Client: The target is a DRBM domain-containing protein from Rhizoctonia solani.

Target sequence: MPSNNIWTLRIDPAKNNWLEKLNEWAQIFKTSVDWEVISSTNEDKQIVHSAIPTIRGIRMSDCTGYGSSKKAAKNDAAKKLSDQERLVRYN

Starting minibinder: SLSEEQMAWYGLMLEFLVEMAPKMSPRALRRHLRLYIRRLERAEASPGARRLKRRILRMARRELRRVERRVAAEAAQ

A model of the two together, with the target as the first chain:
């Protein structure tokens, strides 16, 4: 039985490419994702990034992503947007 | 419960769905609107978001009525 959720990003599990698919989604709707990225150092002296997405002026702090690079943080946020079914898709 | 900001995101999703409507069959649009409304009805709104939730639901239900008429008309042909 197919279990396609029409409100989640379609990713290749082997690629973990949530950010790439979010950007494709944004292109379909002729919009962009604005990112607020904050970098800090954790107690283990490792750099940690957070990324907060904004689309059309709506800031989604509850979908903040975290990662060891800025790209990884944005990728994590994209996954959260998809998991929470915040992204309408055309198929 | 959803804040006003989170509820505004539901409003944005409806705007995107309406923007895509001309590229969708009436049956596909009906499915998307039914899912959207069901999700929004189940979402608890904080006190500051309740008026916005009602407004978004009214708009979504209006769109659903329009597409339901289109689906019924096509089924009668």
């Amino acid at each position: 039985m197919p279990s396609n959720n029409i409100w989640t990003l379609r990713i290749d599990p082997a690629k973990n490419n949530w950010l790439e698919k979010l950007n494709e989604w944004a292109q379909i709707f002729k919009t962009s994702v604005d990112w607020e990225v904050i970098s800090s150092t954790n107690e283990d002296k490792q750099i940690v990034h957070s990324a907060i997405p904004t689309i059309r002026g709506i800031r989604m702090s509850d979908c903040t992503g975290y990662g060891s690079s800025k790209k990884a943080a944005k990728n994590d946020a994209a996954k959260k947007l998809s998991d929470q079914e915040r992204l309408v898709r055309y198929n | 419960s959803l804040s006003e900001e989170q509820m505004a995101w539901y409003g944005l999703m409806l705007e995107f769905l309406v923007e895509m409507a001309p590229k969708m069959s009436p049956r596909a649009l009906r499915r998307h609107l039914r899912l959207y409304i069901r999700r929004l009805e189940r979402a608890e709104a904080s006190p500051g978001a309740r008026r916005l939730k009602r407004r978004i639901l009214r708009m979504a239900r209006r769109e659903l009525r329009r597409v339901e008429r289109r689906v019924a008309a096509e089924a009668a042909q």

Consultant: All the structures and binding outcomes we discuss are computed predictions, not measurements.

Client: Is a candidate with E19Q, M20Y, K23R and L35R a stronger binder than the start?

Consultant: No, it is predicted to bind about as well, so the start remains the baseline. On the binder's first helix, Gln19 trades a salt bridge with target Arg56 for contact with target Phe29, while binder Glu15 takes over the bridge. Tyr20 loses target Ile28 but hydrogen-bonds to the backbone of target Tyr90. Neither new arginine finds a lasting partner. Gains and losses may cancel.

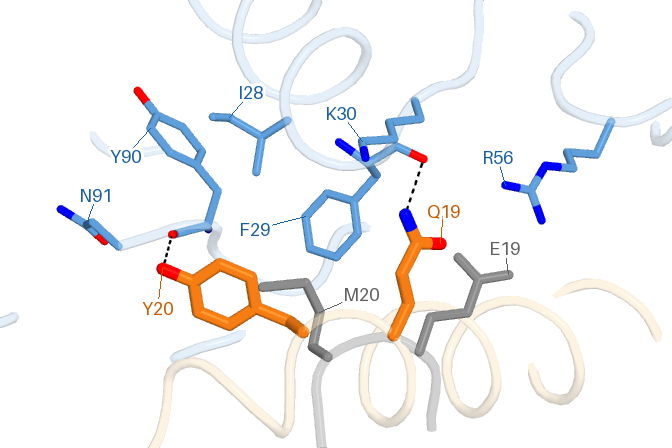
M20Y and E19Q near target Phe29, Arg56 and Tyr90, with old side chains gray, new ones orange and target residues blue. In every panel, a dashed line is a polar contact in that particular model; some don't hold up in repeat predictions, and the text doesn't count them.

Client: Up, down or flat: how do E5W, F16I, E19Y and R39S affect binding?

Consultant: Sharply down, in the prediction, with no reliable bound structure. The baseline's Phe16 lies against target Trp25, Phe29 and Arg56, a patch that shorter isoleucine may not fill. The salt bridges from binder Glu19 to target Arg56 and binder Arg39 to target Glu85 also become impossible.

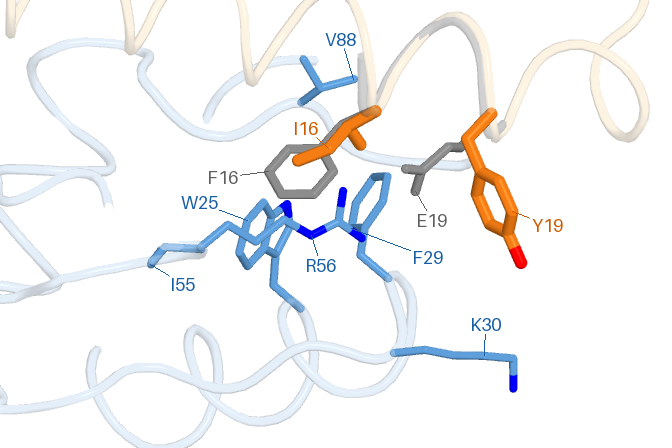
F16I and E19Y overlaid on the baseline pose, near target Trp25, Phe29 and Arg56.

Client: Relative to the baseline, is L12M with R39N tighter or looser?

Consultant: Far looser, the model suggests, and its placement is uncertain. Binder Leu12 normally touches target Ile55, Arg56 and Ile58. Arg39, on the second helix, rests on target Trp7 while pairing with target Glu85. Short, neutral asparagine seems the more disruptive change, though the pair is not separated.

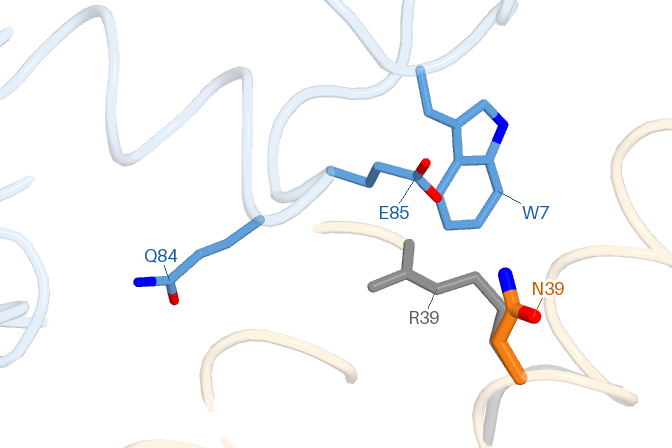
R39N overlaid on the baseline pose, near target Trp7, Gln84 and Glu85.

Client: Explain what A8Y, M13E, H32Q and R39Y do to binding.

Consultant: They severely impair predicted binding, leaving no trustworthy pose. Binder Met13 sits against target Trp7, Arg86 and Val88, where burying a carboxylate could be costly. The candidate also gives up Arg39's charge and alters His32, which hydrogen-bonds to target Trp7, so blame cannot be assigned.

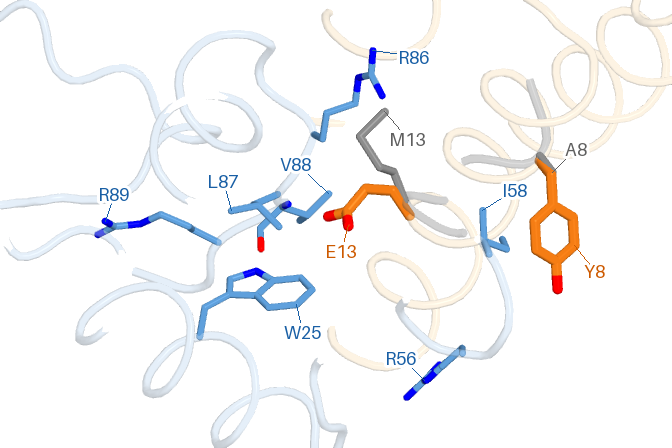
M13E and A8Y overlaid on the baseline pose, near target Ile58, Arg86 and Val88.

Client: In the model, do W9Y and H32E tighten or loosen the complex?

Consultant: They loosen it greatly, and no convincing arrangement emerges. Binder Trp9 covers target Ile55, Ile58, Met60 and Arg86, and hydrogen-bonds to that arginine's backbone. Tyrosine may reproduce neither the coverage nor the bond, while Glu32 puts a charge where histidine meets hydrophobic target Ile6.

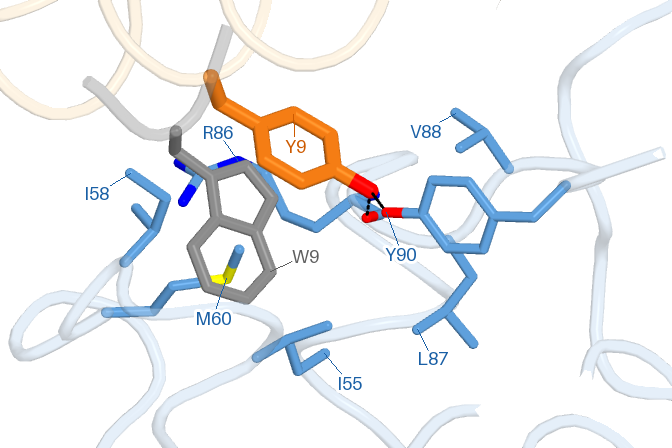
W9Y among target Ile55, Ile58, Met60 and Arg86.

Client: Does M13H with E19Y make a stronger binder?

Consultant: No, it is predicted to be weaker, with an uncertain pose. A rigid, polar histidine may fit the surface around target Trp7 and Val88 less well than flexible methionine. Tyr19 also cannot form a salt bridge with target Arg56.

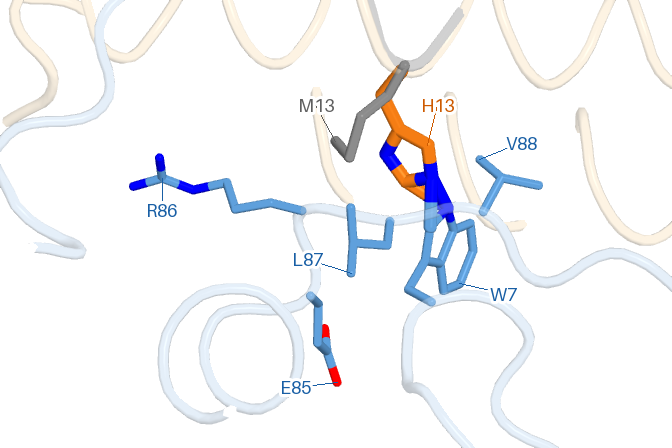
M13H near target Trp7, Arg86 and Val88.

Client: Is binding up, down or flat with M13F, E15D, R31M and Y36W?

Consultant: Computed binding is far down, and the docking is unresolved. Binder Met13 and Tyr36 both lean on target Trp7, so enlarging them together could crowd it. Binder Glu15 and Arg31 only graze the target, making their replacements less obvious suspects.

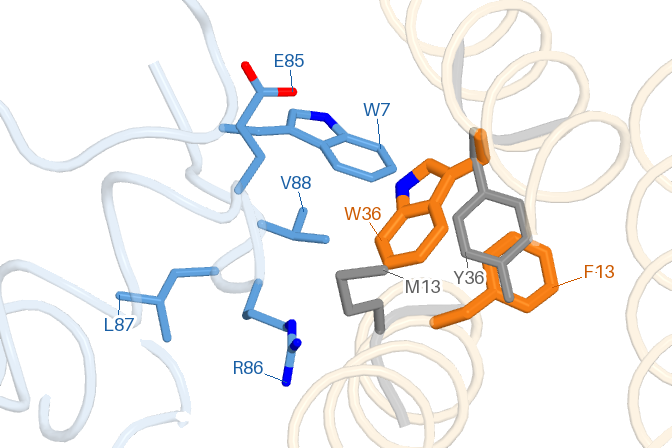
M13F and Y36W overlaid on the baseline pose, near target Trp7 and Val88.

Client: Do M13I, E19S, R31P and Y36S give a tighter or looser binder?

Consultant: A much looser one is predicted, without a dependable structure. Ser36 removes an aromatic partner of target Trp7, Ile13 branches close to the backbone, and Ser19 abandons the pairing with target Arg56. Proline may also distort the binder's second helix.

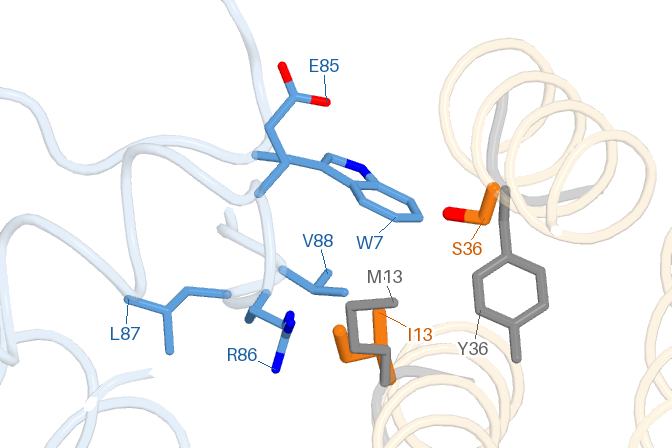
M13I and Y36S overlaid on the baseline pose, near target Trp7 and Val88.

Client: What do E5R, F16M, K23Y and H32N do to binding?

Consultant: They greatly impair it in the model, which cannot settle on a pose. Met16 removes a ring from beside target Trp25 and Phe29. The other mutations alter Lys23 against target Tyr90 and His32 against target Ile6 and Trp7, and put a positive charge near target Arg59. No single mutation can be judged from this.

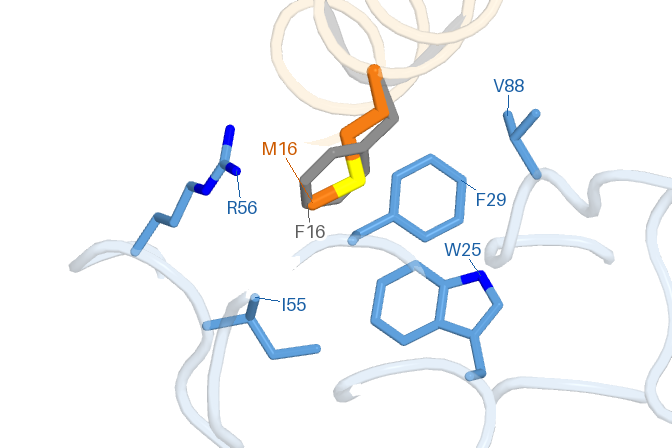
F16M overlaid on the baseline pose, near target Trp25, Phe29 and Arg56.

Client: Do M13Q and R39L tighten or loosen the modelled complex?

Consultant: They loosen it. Binder Gln13 gains a hydrogen bond to the backbone of target Arg86 but loses target Trp7. Leu39 makes no persistent contact, whereas arginine engages target Trp7, Gln84 and Glu85. New contacts from binder Glu5 and Ala8 apparently do not compensate.

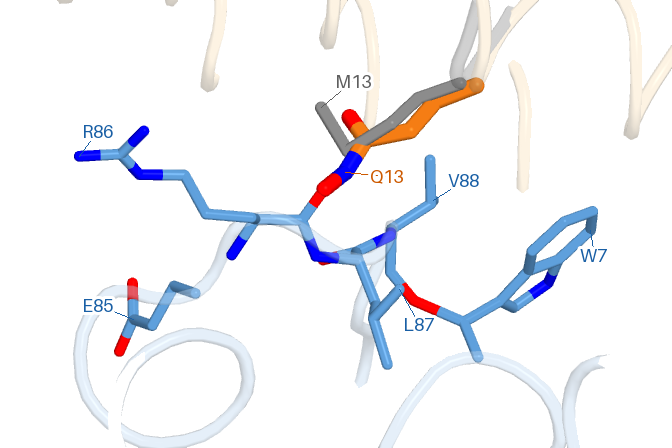
M13Q near target Trp7, Arg86 and Val88.

Client: Is the candidate with Q6H and L12E stronger?

Consultant: No, it is expected to be much weaker, and has no credible pose. Glu12 brings charge to a leucine site against target Ile55 and Ile58, probably a poor match despite target Arg56 nearby. His6 may also fail to preserve glutamine's hydrogen bond to target Asp62.

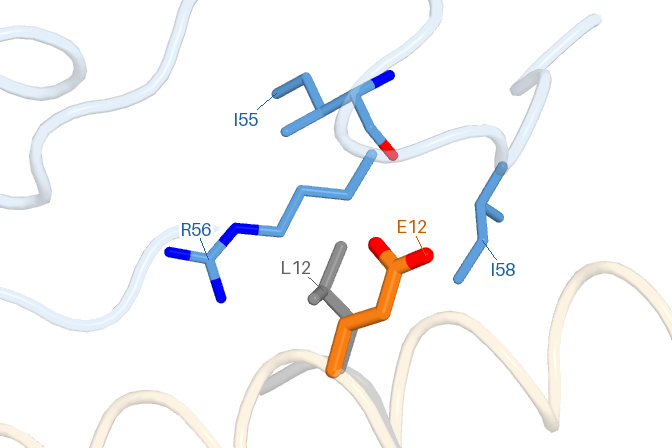
L12E overlaid on the baseline pose, near target Ile55, Arg56 and Ile58.

Client: Up, down or flat for A28Q with L35A?

Consultant: Up, by prediction, and this becomes the baseline. Both mutations lie on the second helix. Binder position 28 has no stable target contact before or after, and Ala35 loses leucine's contact with target Ile6. Elsewhere, binder Phe16 gains target Val88, Leu17 gains target Trp7, and Glu19 trades its salt bridge for packing on target Phe29. A smaller residue 35 may let the binder settle differently, but the contacts do not clearly explain the gain.

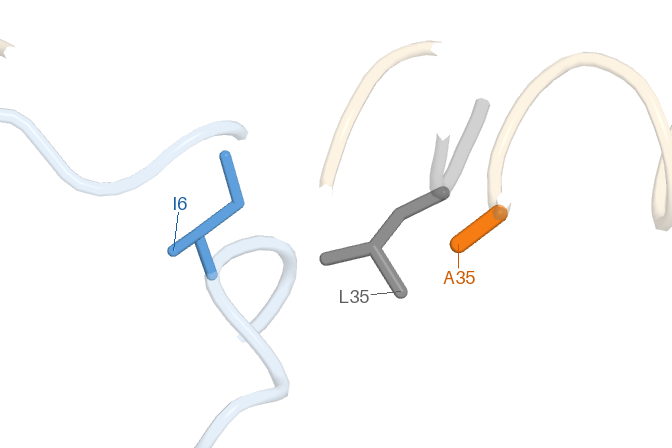
L35A beside target Ile6.

Client: Against that baseline, is the candidate with M13L, F16M, M20Q and H32A tighter or looser?

Consultant: Far tighter in the prediction, so all four are carried forward. The pose shifts. Binder Leu13 reaches target Trp7, Trp25 and Val88, where the baseline's methionine reaches only Trp7. Met16 keeps target Trp25, Phe29 and Arg56, and Gln20 adds a hydrogen bond to target Tyr90, though both lose target Val88. Ala32 only brushes the target, while binder Tyr10 newly engages target Trp7, Glu85 and Arg86.

Trimming the bulky residues 16 and 32 may allow a better seating, but credit belongs to the set. F16M also appears in an earlier, poorer candidate, so its companions evidently matter.

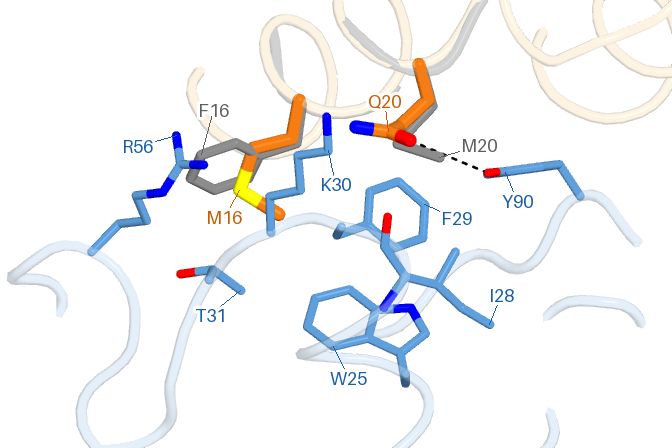
F16M and M20Q near target Trp25, Phe29 and Tyr90, with the old binder overlaid on the new pose.

Client: Explain the effect of adding L2Y, L13K, R31K and A35G.

Consultant: Predicted binding is badly impaired, with no reliable pose. Lys13 puts a charge into the hydrophobic site formed by target Trp7, Trp25 and Val88. In this baseline, binder Ala35 contacts target Ile6 and Trp7, and Arg31 hydrogen-bonds to the backbone of target Asn4. Glycine could destabilize that helix, and lysine may not keep the bond.

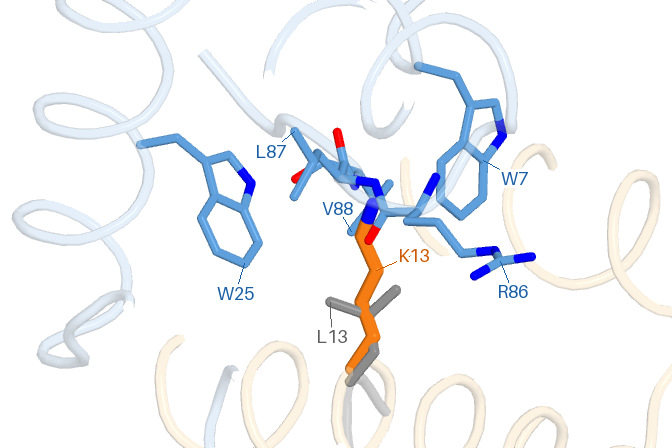
L13K overlaid on the baseline pose, near target Trp7, Trp25 and Val88.

Client: In the model, do L13M, Q20L, Q28A and Y36F tighten or loosen the complex?

Consultant: They loosen it considerably. Binder Met13 loses target Trp25 and Val88. Leu20 still packs against target Tyr90 but cannot hydrogen-bond to it, and Ala28 loses the bond that the baseline's Gln28 now makes to that residue's backbone. Phe36 keeps target Trp7. Extra hydrophobicity seems a poor substitute for these polar contacts, although the change at 13 may matter as much.

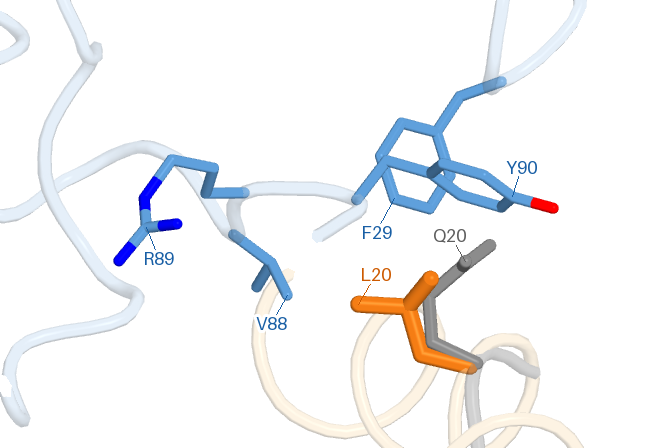
Q20L near target Phe29, Val88 and Tyr90, with the old binder overlaid on the new pose.

Client: Do L13V, M16F, M24L and R39K make it stronger?

Consultant: No, far weaker, according to the prediction. Binder Val13 no longer reaches target Trp25, and Phe16 gains no partners over methionine. Leu24, in the binder's loop, loses target Tyr90. Lys39 keeps the salt bridge with target Glu85 but loses target Trp7, as does binder Tyr10. Keeping charge and hydrophobicity appears insufficient without the right shapes.

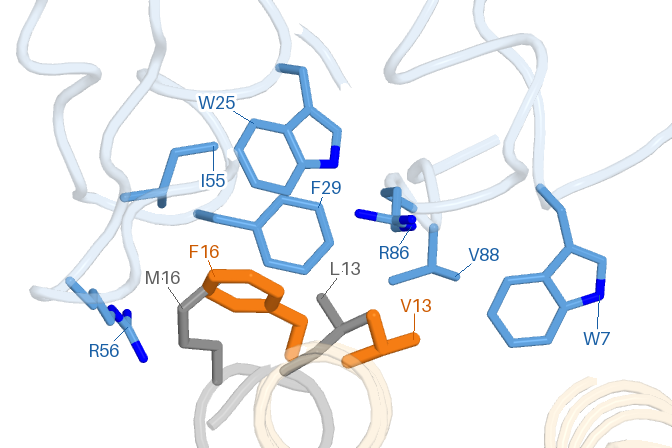
M16F and L13V near target Trp7, Trp25, Phe29 and Val88.

Client: Up, down or flat with L2G and A32L?

Consultant: Steeply down, as computed. Neither new residue holds a target contact, and the originals only skim the surface. Farther off, binder Gln6 loses its bond to target Asp62 and Tyr10 loses target Arg86. Bulk at 32 might disturb the seating, but local contacts do not explain so large a drop.

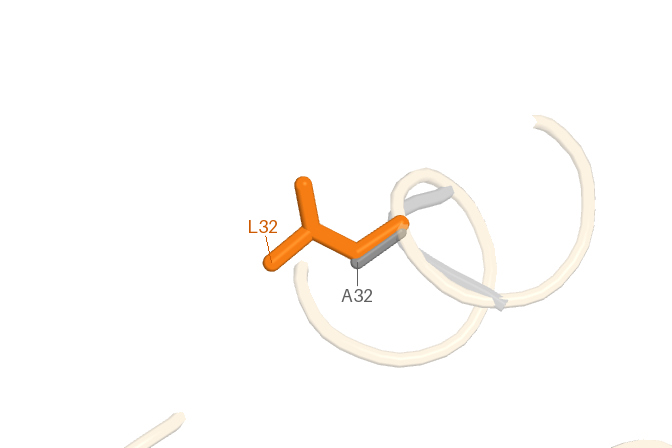
A32L with the old binder overlaid on the new pose, and no target residue close enough to draw.

Client: Is the candidate with Q6F, Y10N, K23R and A35V tighter or looser?

Consultant: Much looser in the model. Binder Asn10 loses tyrosine's packing on target Trp7 and Arg86, and its hydrogen bonds to the backbones of target Gln84 and Glu85. Phe6 swaps the bond to target Asp62 for packing on target Met60 and Arg86. Arg23 stays near the like-charged target Lys30, and Val35 still touches target Ile6 and Trp7. Losing Tyr10 is a plausible cause, though it is not isolated.

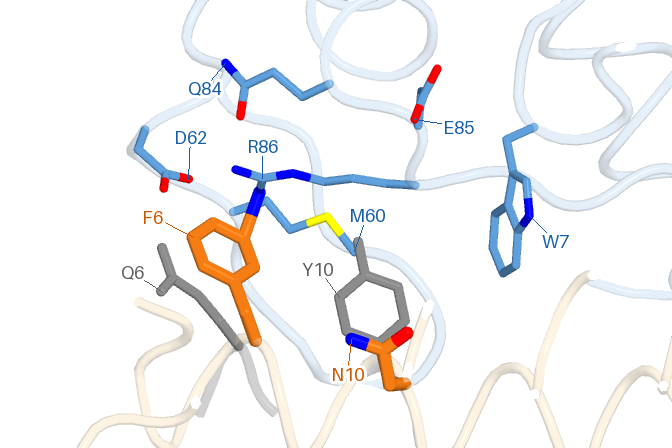
Y10N and Q6F near target Trp7, Asp62, Glu85 and Arg86.

Client: Which design comes out best overall?

Consultant: The one combining A28Q and L35A with M13L, F16M, M20Q and H32A. It is predicted to bind far better than the start, with a confidently modelled interface.

Final sequence: SLSEEQMAWYGLLLEMLVEQAPKMSPRQLRRALRAYIRRLERAEASPGARRLKRRILRMARRELRRVERRVAAEAAQ

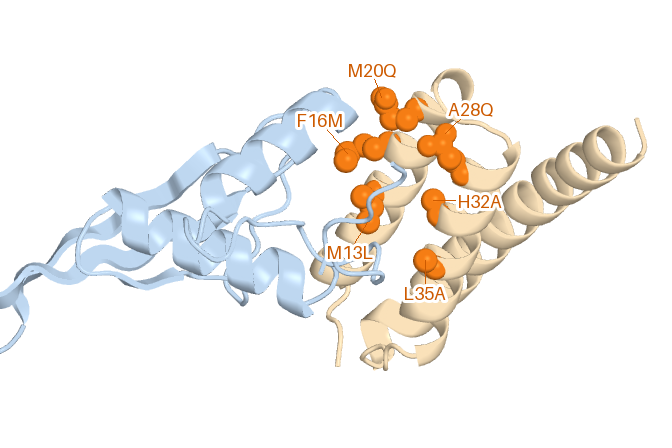
The final complex, with the target pale blue, the binder pale orange and side chains differing from the start as orange spheres.

Client: What does this target want from a binder?

Consultant: The predictions favor a closely fitted hydrophobic face on the first helix. Binder Trp9 supplies a broad ring against target Trp25, Ile55, Ile58 and Met60, with Leu12 alongside. Leu13 spans target Trp7, Trp25 and Val88, and flexible Met16 covers target Trp25 and Phe29. Binder Tyr10, Tyr36 and Arg39 gather around target Trp7.

Around that core, the favored design uses polar side chains with specific partners: binder Gln6 with target Asp62, Gln20 and Gln28 with target Tyr90, Glu19 with target Arg56, and Arg39 with target Glu85. Small alanines occupy binder positions 32 and 35.

The predictions argue against charge at binder positions 12 and 13, smaller residues at 9 and 10, bulk at 32, and replacing Arg39. Since every mutation comes with others, these are inferences from combinations, and real binding remains unknown.